Antibody binding to an Lrp/AsnC ligand binding domain protein

The surface covered by this antibody Fv consisted mainly of two helical stretches, rich in arginine and broken by a few hydrophobic side chains. It belonged to an Lrp/AsnC ligand binding domain-containing protein from Dactylosporangium darangshiense. Every structure and binding outcome here came from computation, and none from experiment.

Target: MTSSPATWAGDVQAVVLVRTVDPGAARLQRLLRRVPGVSAAWYLAGDADLLLLVSCQGLPELRRLITRLRIEGGATATTTHLVLRRLDAGADQAS

Starting antibody: VH: EVQLVESGGGLVQPGGSLRLSCAASGFTVSNYYMHWVRQAPGKGLEWIGEIFPKAEYTNVHEKFKDRFTISVDKAKNSAYLQMNSLRAEDTAVYYCTRGGGDGDSPYLLAVWGQGTLVTVSS VL: DIQLTQSPSSLSASVGDRVTITCRASESLDWFTVTFLQWYQQKPGKAPKLLIYAASNLQSGVPSRFSGSGSGTDFTLTISSLQPEDFATYYCQQDDRGYTFGQGTKLEIK

Predicted structure:
Amino acid sequence: MTSSPATWAGDVQAVVLVRTVDPGAARLQRLLRRVPGVSAAWYLAGDADLLLLVSCQGLPELRRLITRLRIEGGATATTTHLVLRRLDAGADQAS
Amino acid sequence: EVQLVESGGGLVQPGGSLRLSCAASGFTVSNYYMHWVRQAPGKGLEWIGEIFPKAEYTNVHEKFKDRFTISVDKAKNSAYLQMNSLRAEDTAVYYCTRGGGDGDSPYLLAVWGQGTLVTVSS
Amino acid sequence: DIQLTQSPSSLSASVGDRVTITCRASESLDWFTVTFLQWYQQKPGKAPKLLIYAASNLQSGVPSRFSGSGSGTDFTLTISSLQPEDFATYYCQQDDRGYTFGQGTKLEIK
């Protein structure tokens, strides 16, 4: 706990599930790379097409990111879950 | 026809302020990324910042953040660059440029104005 | 900021020549299937004009003698048969995180 990686920045952390007509579209990939605060993204099988890990300085910045996903990235739906706490099951625990 | 026309350049003393205007026609400014880019005489291009009003998003390079502000007036369909605390090294031609819109690559600097010259000298 | 270094800084060539200009980035500009590099042409007294986006895509209205290639940190703009109107300065530009231009390559026609 005292030596956790610095993978999160800002006051608000969220998991964002994204649906889109074309998950491989260049405009979505470009946006995901360029938007500050997106620390990880995965393609998913199932109802959602992508899962994003997001760190923002506040809810207004998170809202702006969701808007950009829809307008610039072509997201047709988003579902946002605020993160209360991350549980790290990394290599430190295995030793 | 899509056009951008910059104005407001001129001679200003060090420490002074100047507001550049970018009048847009053929499209609605608030639906696009609008950018400012400058070029010192005989030098290369330097990006200043961008605004995307529809997403309430503005991003000014850290080098300029404390002195330059980008804004849009929807009623006049215009973007602005407010420059304060000007220095001699701010002497340049200032361009506004439009990124893509909805469904395009919104980051490309694809439409450019003719530029307006700002000279900062005593 | 990601730094872009162009080579050469200037060159002279004759009409009909094949011309190659290179751009090297301080970091890879590739991510998955996208590349964050553009090429611009700027004629004296005029604004830059977008030629190539995403390393290799020809912008609409740009002559097919212009092409772009490369990946990672190394990129190339090629003019296959130089024309008199191609006298200009050429800039590469990255838009991965932020926006940075190369220092420019001045092309003079003999």
């Amino acid at each position: 706990m005292t030596s956790s990686p610095a993978t999160w920045a800002g006051d608000v952390q969220a998991v964002v599930l994204v649906r889109t007509v074309d998950p491989g579209a260049a405009r979505l990939q470009r946006l995901l790379r360029r938007v500050p605060g997106v620390s990880a993204a995965w393609y998913l099988a199932g109802d959602a097409d992508l899962l994003l890990l997001v760190s923002c300085q506040g809810l207004p910045e998170l809202r702006r990111l969701i808007t950009r996903l829809r307008i610039e990235g072509g997201a047709t739906a988003t579902t946002t879950h605020l993160v209360l706490r991350r549980l790290d099951a990394g290599a430190d625990q295995a030793s | 026809e899509v056009q951008l026309v910059e104005s407001g350049g001129g001679l200003v003393q060090p420490g002074g302020s100047l507001r550049l205007s970018c009048a847009a026609s053929g499209f609605t400014v608030s639906n696009y990324y609008m950018h400012w880019v400058r070029q010192a005489p005989g030098k290369g291009l330097e990006w200043i910042g961008e605004i995307f009003p529809k997403a309430e998003y503005t991003n000014v390079h850290e080098k300029f953040k404390d002195r330059f502000t980008i804004s849009v007036d929807k009623a006049k369909n215009s973007a602005y660059l407010q420059m304060n605390s000007l220095r001699a090294e701010d002497t340049a031609v200032y361009y506004c440029t439009r990124g893509g819109g909805d469904g395009d690559s919104p980051y490309l600097l694809a439409v450019w104005g003719q530029g307006t010259l700002v000279t900062v000298s005593s | 900021d990601i730094q872009l270094t162009q080579s050469p800084s200037s060159l002279s060539a004759s009409v009909g020549d094949r011309v190659t200009i290179t751009c090297r980035a301080s970091e890879s500009l590739d991510w998955f299937t996208v590349t964050f590099l553009q090429w611009y042409q700027q004629k004296p007294g005029k604004a830059p004009k977008l030629l190539i986006y995403a390393a290799s895509n020809l912008q609409s209205g740009v002559p097919s003698r212009f092409s772009g290639s490369g990946s990672g940190t190394d990129f190339t703009l090629t003019i296959s048969s130089l024309q008199p109107e191609d006298f200009a300065t050429y800039y590469c530009q990255q838009d991965d995180r932020g926006y940075t231009f190369g220092q420019g390559t001045k092309l003079e026609i003999k």

Residues are numbered sequentially along each chain, without an antibody numbering scheme. At the start, the light chain lay mostly against target A26 to R34, and the heavy chain mostly against target R64 to E72. Each mutant was made from the best design so far, the template, and compared with it.

1. With heavy-chain P106V and light-chain D96E, the mutant was more likely to bind, by the model. The longer E96 kept the aspartate's salt bridge to target R33, while V106 gave up the proline's contact with target E72. Heavy-chain Y107 also lost its hydrogen bond to E72. These contacts did not explain the gain, but both substitutions entered the template.

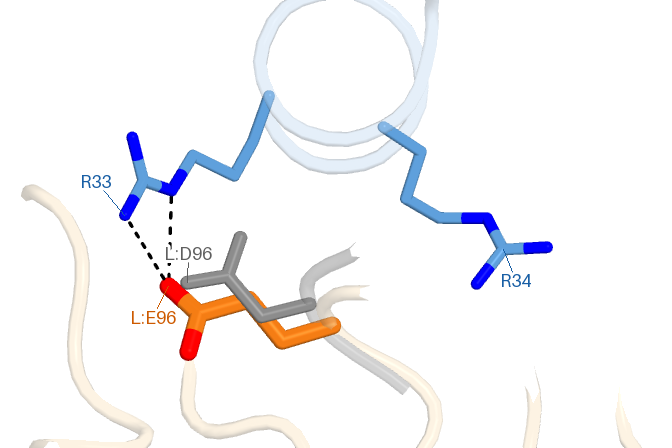
Light-chain D96E near target R33 and R34, with the old side chain gray, the new one orange and target residues blue. Dashes in these pictures mark polar contacts in a single prediction; the text follows the consensus of the predictions, so the two can differ.

2. Heavy-chain D104Y and light-chain D95E made binding much less likely in the model, which found no reliable placement for the antibody. D104 had made a backbone hydrogen bond with target R27, and D95 a salt bridge to target R30 and a backbone hydrogen bond with R34. Removing one carboxylate and lengthening another may have spoiled the fit to these arginines.

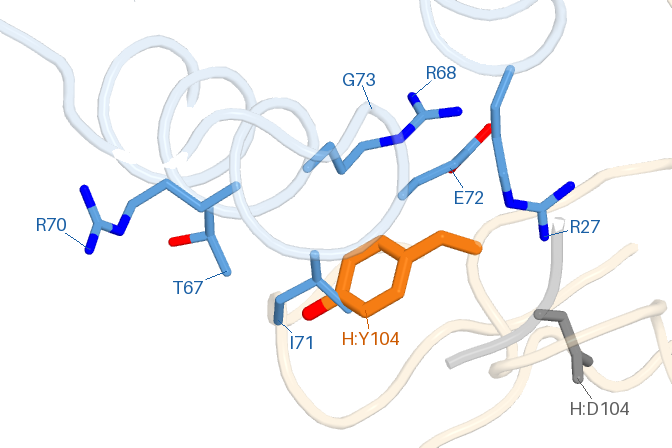
Heavy-chain D104Y, laid onto the template's pose, near target R27, I71 and E72.

3. The mutant carrying heavy-chain G101D and Y107S was predicted to be less likely to bind. Y107 had rested against target R27 and E72, whereas the small serine only grazed R30, R34 and E72, and D101 found no steady partner. Heavy-chain E50 gained a salt bridge to target R34, but light-chain F36 and D95 lost contact with that arginine. The lost aromatic surface seemed to go uncompensated.

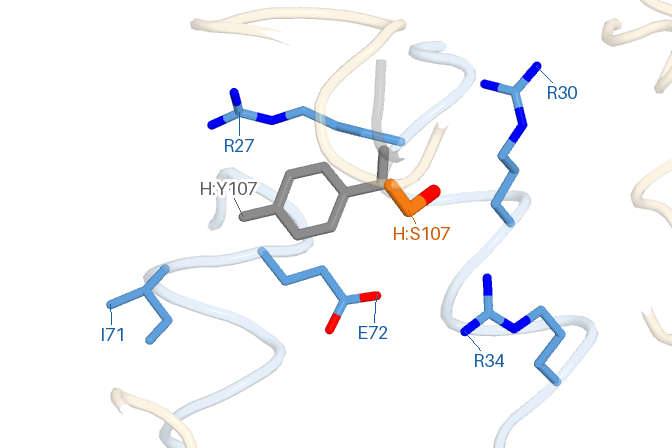
Heavy-chain Y107S among target R27, R30, R34 and E72.

4. Pairing heavy-chain E50L with light-chain V34I left the antibody far less likely to bind, by the model, and its position uncertain. V34 had nestled against target A26, Q29 and R30, and E50 had sat at the edge of target R34. Leucine may have been a poor neighbor for that positive charge, or isoleucine may have crowded the helix.

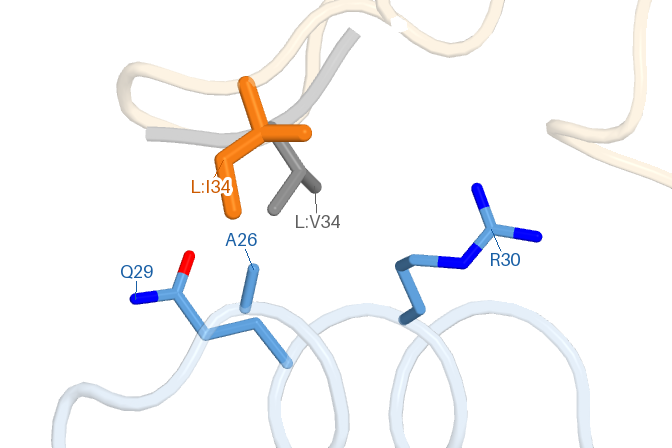
Light-chain V34I, laid onto the template's pose, beside target A26, Q29 and R30.

5. Heavy-chain F52S, E56Q and Y107F sharply lowered the modelled likelihood of binding, and no dependable complex emerged. Serine removed the ring that had covered target I71, glutamine removed the charge paired with target R63, and phenylalanine removed the hydroxyl from a ring lying against target R27 and E72. Any of these could have mattered.

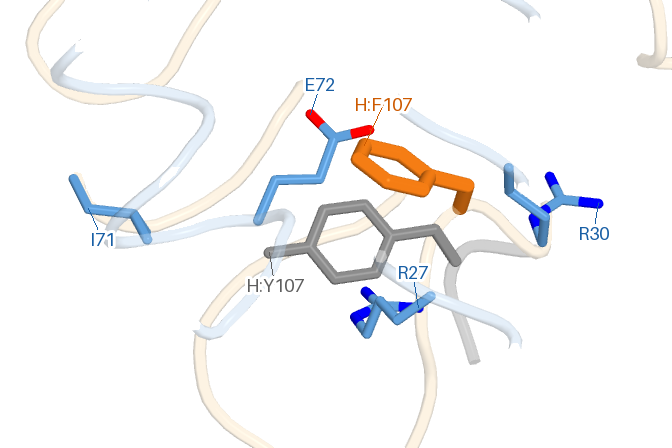
Heavy-chain Y107F, laid onto the template's pose, near target R27, R30, I71 and E72.

6. Light-chain T33L and D95E gave a mutant much less likely to bind, by the model, with no settled orientation. T33 had hydrogen-bonded to target Q29 through both backbone and side chain, and leucine had no hydroxyl to offer. D95E had now appeared in two poor mutants, suggesting that reach mattered beside target R30, though it was never tested alone.

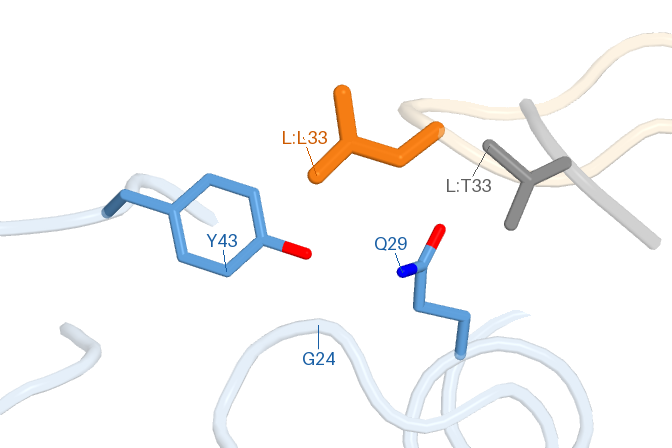
Light-chain T33L near target Q29 and Y43.

7. After light-chain V34N and D95W, binding was predicted to be far less likely, and the antibody could not be placed with confidence. A polar amide replaced the valine against target A26, Q29 and R30, and a bulky, neutral ring replaced the acid paired with R30. Both plausibly disturbed the same part of the helix.

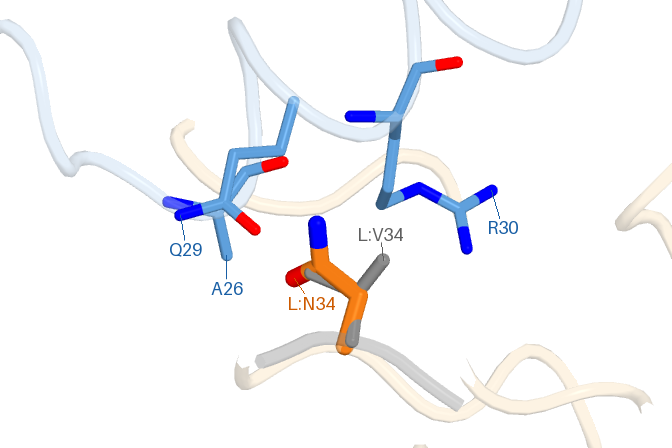
Light-chain V34N, laid onto the template's pose, beside target A26, Q29 and R30.

8. Heavy-chain K54L and L108V made the antibody more likely to bind, by the model. Leucine touched target I71 as lysine had, but offered a hydrophobic partner and removed a positive charge near an arginine-rich surface. Position 108 had no steady contact before or after, although an effect on loop shape remained possible. Both substitutions were carried forward.

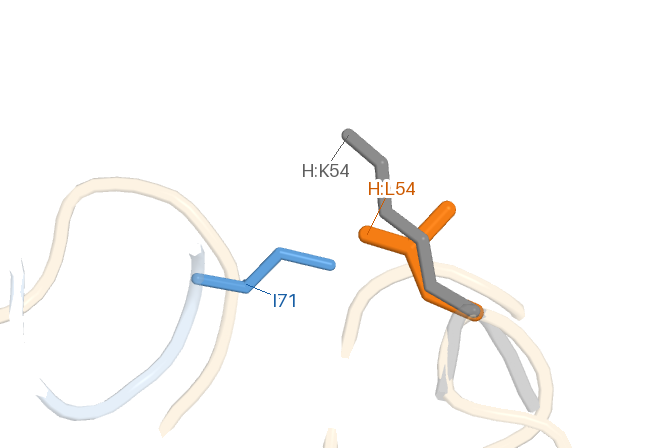
Heavy-chain K54L beside target I71.

9. The model rated light-chain W31R with E96Y much less likely to bind and gave no trustworthy arrangement. W31 had spread across target Q29, L32 and R33, and E96 had formed a salt bridge with R33. Adding a positive charge while removing a negative one probably turned attraction to that arginine into repulsion.

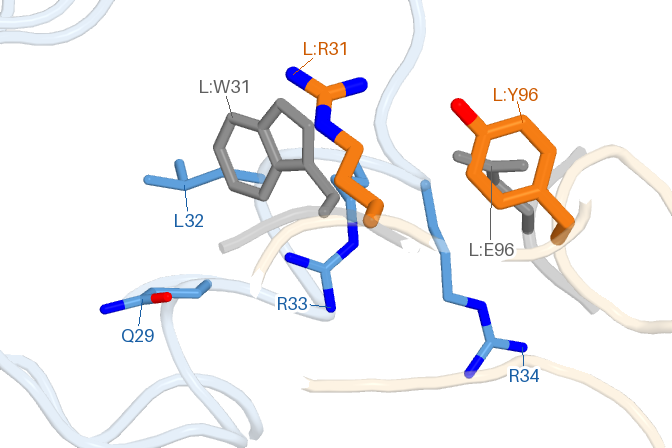
Light-chain W31R and E96Y near target Q29, L32, R33 and R34.

10. With heavy-chain Y57W and Y107E, predicted binding became far less likely and the complex was poorly defined. Y57 had lain against target R68, where tryptophan may have been too large. Y107 had made a backbone hydrogen bond with target R30 and touched E72, whose negative charge might have repelled a glutamate.

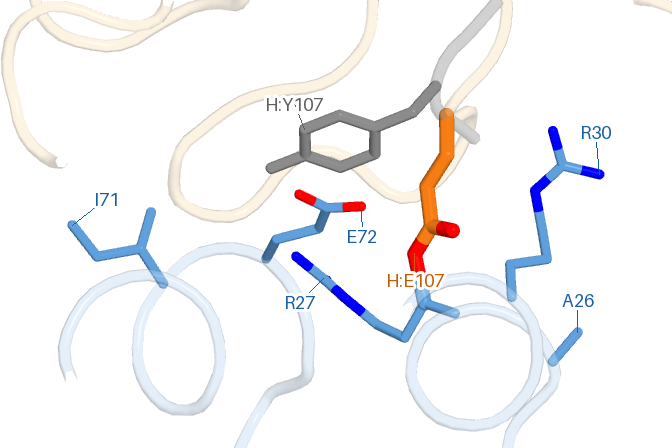
Heavy-chain Y107E near target R27, R30, I71 and E72.

11. Heavy-chain G103D and Y107S, together with light-chain Y99G, were much less likely to support binding, by the model. S107 hydrogen-bonded to target R30 and heavy-chain E50 gained a salt bridge to R34, but D103 only brushed target R27. Glycine erased the hydrogen bond from Y99 to target R34, and heavy-chain contacts with target T67 and I71 also went. Removing two tyrosines may have left too little support between the helices.

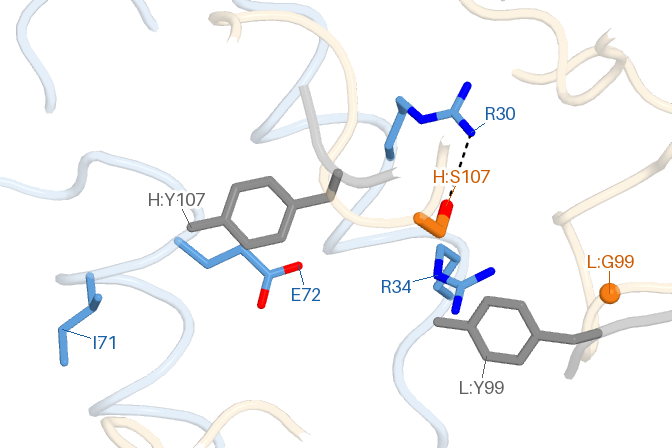
Heavy-chain Y107S and light-chain Y99G near target R30, R34, I71 and E72.

12. A mutant with heavy-chain Y57D and Y107I and light-chain F32W was far less likely to bind in the model, which could not position it reliably. It gave up the rings lying against target R68 and E72 and enlarged one that had only skimmed target Q29. An acid facing R68 was not enough to rescue the combination.

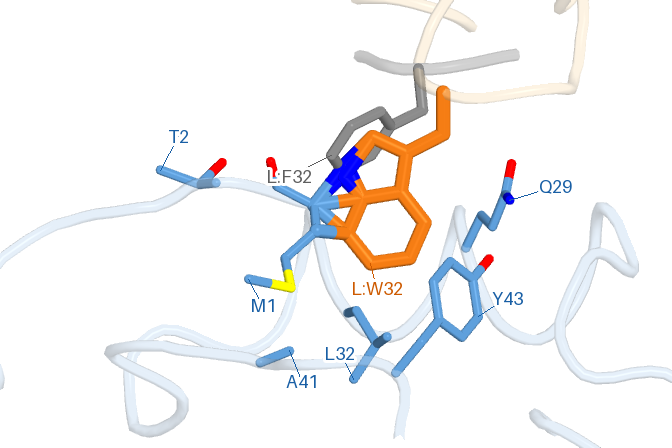
Light-chain F32W near target Q29, L32 and Y43.

13. Heavy-chain F52L and E56R also made binding much less likely, by the model, leaving the antibody's placement in doubt. Leucine kept a hydrophobic side chain where F52 had met target I71. The charge reversal looked more suspect, since E56 had formed a salt bridge with target R63 and leaned against R64.

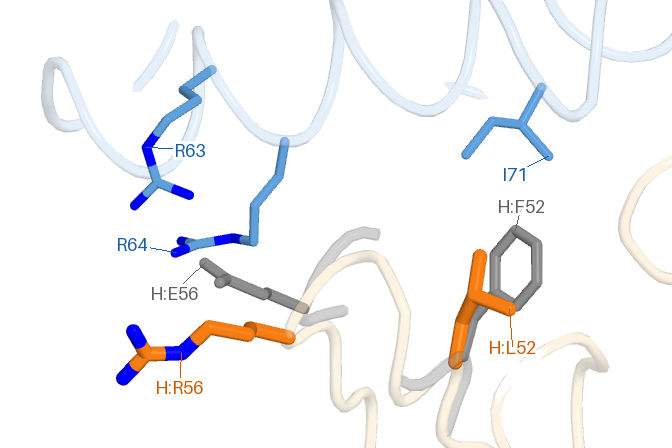
Heavy-chain F52L and E56R, laid onto the template's pose, near target R63, R64 and I71.

14. Combining heavy-chain G101D, G103D and Y107S produced a mutant more likely to bind, by the model. Where glycine had made no steady contact, D103 settled against target A26 and R27, hydrogen-bonding to their backbone and forming a salt bridge with R27. S107 traded the tyrosine's contact with target E72 for hydrogen bonds to R30 and R34, while D101 stayed unengaged. Each substitution had appeared in a poorer mutant, so context mattered: the serine may have made room for the loop to seat D103, with light-chain Y99 still holding R34. All three joined the template.

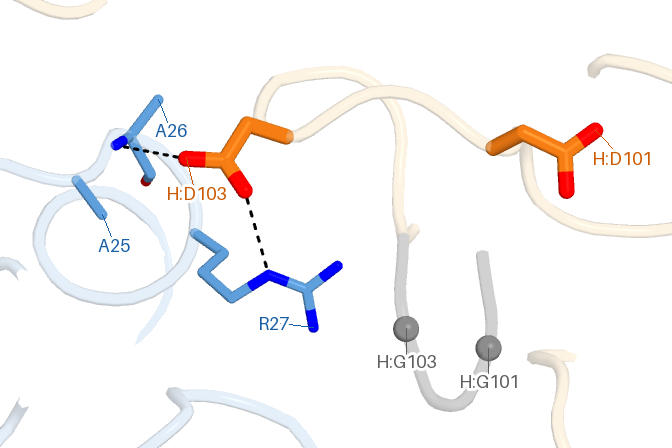
Heavy-chain G103D and G101D near target A25, A26 and R27, with the old binder laid onto the new pose.

15. Heavy-chain L54T and D103I with light-chain V34I were predicted to make binding far less likely. T54 still touched target I71, and I34 kept the valine's partners, although light-chain T33 lost its backbone hydrogen bond with target Q29. I103 still lay against target R27 but lost the salt bridge and the hydrogen bonds to A26 and R27. That was the likeliest cause, though not isolated.

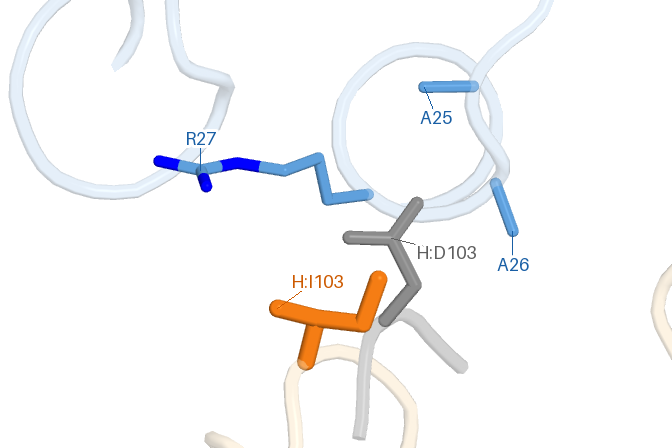
Heavy-chain D103I beside target A25, A26 and R27.

16. With heavy-chain Y33G and light-chain F32S, the antibody was much less likely to bind, by the model, and had no well-defined position. Y33 had hydrogen-bonded to target R68 and E72, and F32 had rested against target Q29 and Y43. Losing both rings probably loosened the hold on both helices.

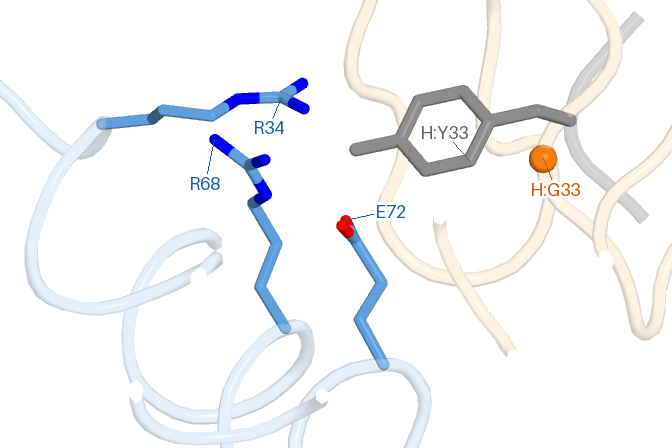
Heavy-chain Y33G near target R34, R68 and E72.

17. Heavy-chain F52L, L54Q and Y57H left the antibody about as likely to bind, by the model, so the template stayed. L52 lost target I71 but kept E72, Q54 still touched I71, and H57 still lay against target R68. Heavy-chain E50 gained a salt bridge to target R34, perhaps offsetting small losses elsewhere. This tolerance of F52L cast further suspicion on E56R in mutant 13.

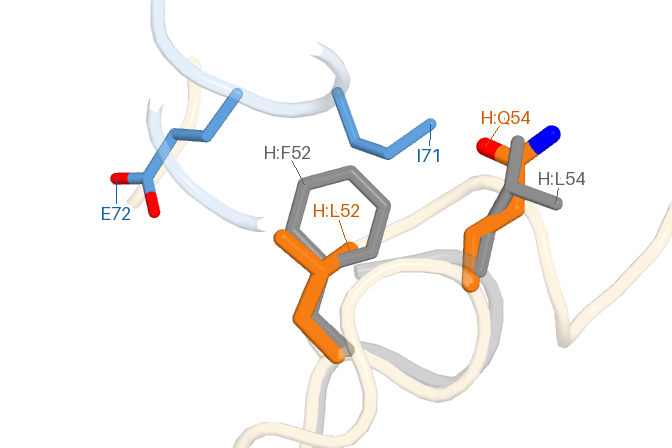
Heavy-chain F52L and L54Q beside target I71 and E72.

18. Heavy-chain Y33D and D104W made modelled binding far less likely, with no credible placement. Aspartate replaced the tyrosine that had linked target R68 and E72, and may have been repelled by E72. Tryptophan added bulk and removed an acid where D104 had lightly touched target A26 and R30.

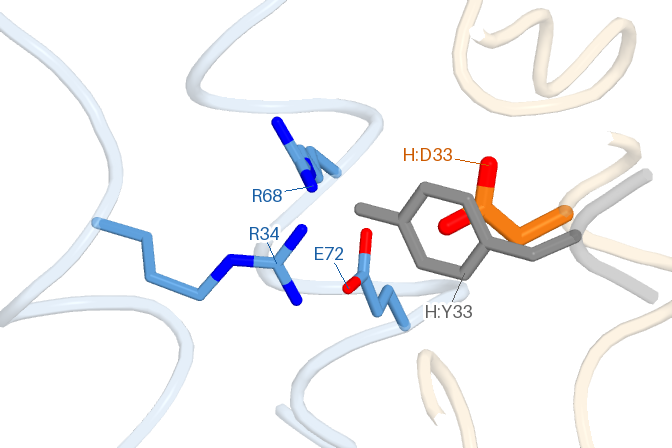
Heavy-chain Y33D near target R34, R68 and E72.

The best design overall was mutant 14, which had a confidently predicted interface and was far more likely to bind than the starting antibody, by the model. It carried heavy-chain K54L, G101D, G103D, P106V, Y107S and L108V, and light-chain D96E.

Final antibody: VH: EVQLVESGGGLVQPGGSLRLSCAASGFTVSNYYMHWVRQAPGKGLEWIGEIFPLAEYTNVHEKFKDRFTISVDKAKNSAYLQMNSLRAEDTAVYYCTRGGDDDDSVSVLAVWGQGTLVTVSS VL: DIQLTQSPSSLSASVGDRVTITCRASESLDWFTVTFLQWYQQKPGKAPKLLIYAASNLQSGVPSRFSGSGSGTDFTLTISSLQPEDFATYYCQQDERGYTFGQGTKLEIK

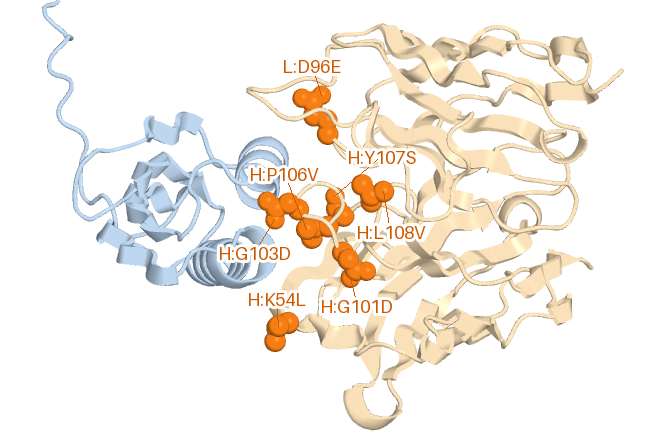
The final complex, with the target pale blue, the binder pale orange and side chains that differ from the start shown as orange spheres.

The predictions favored well-placed acids facing the target's arginines: heavy-chain D103 at R27, light-chain D95 at R30, light-chain E96 at R33 and heavy-chain E56 at R63. They favored hydrogen-bonding side chains at light-chain T33 for target Q29, light-chain Y99 for R34 and heavy-chain Y33 for R68 and E72. A small serine at heavy-chain 107 was favored only alongside D101, D103 and light-chain Y99. Light-chain W31, F32, V34 and F36 supplied hydrophobic cover for the first helix, while heavy-chain 52, 54 and 57, around target R68 to E72, accepted some variation.

Since substitutions always came in groups, individual roles remained inferences. Still, the predictions argued against adding positive charge opposite the arginines, replacing light-chain D95, putting large rings at heavy-chain 104, or stripping the tyrosines from heavy-chain 33 and light-chain 99.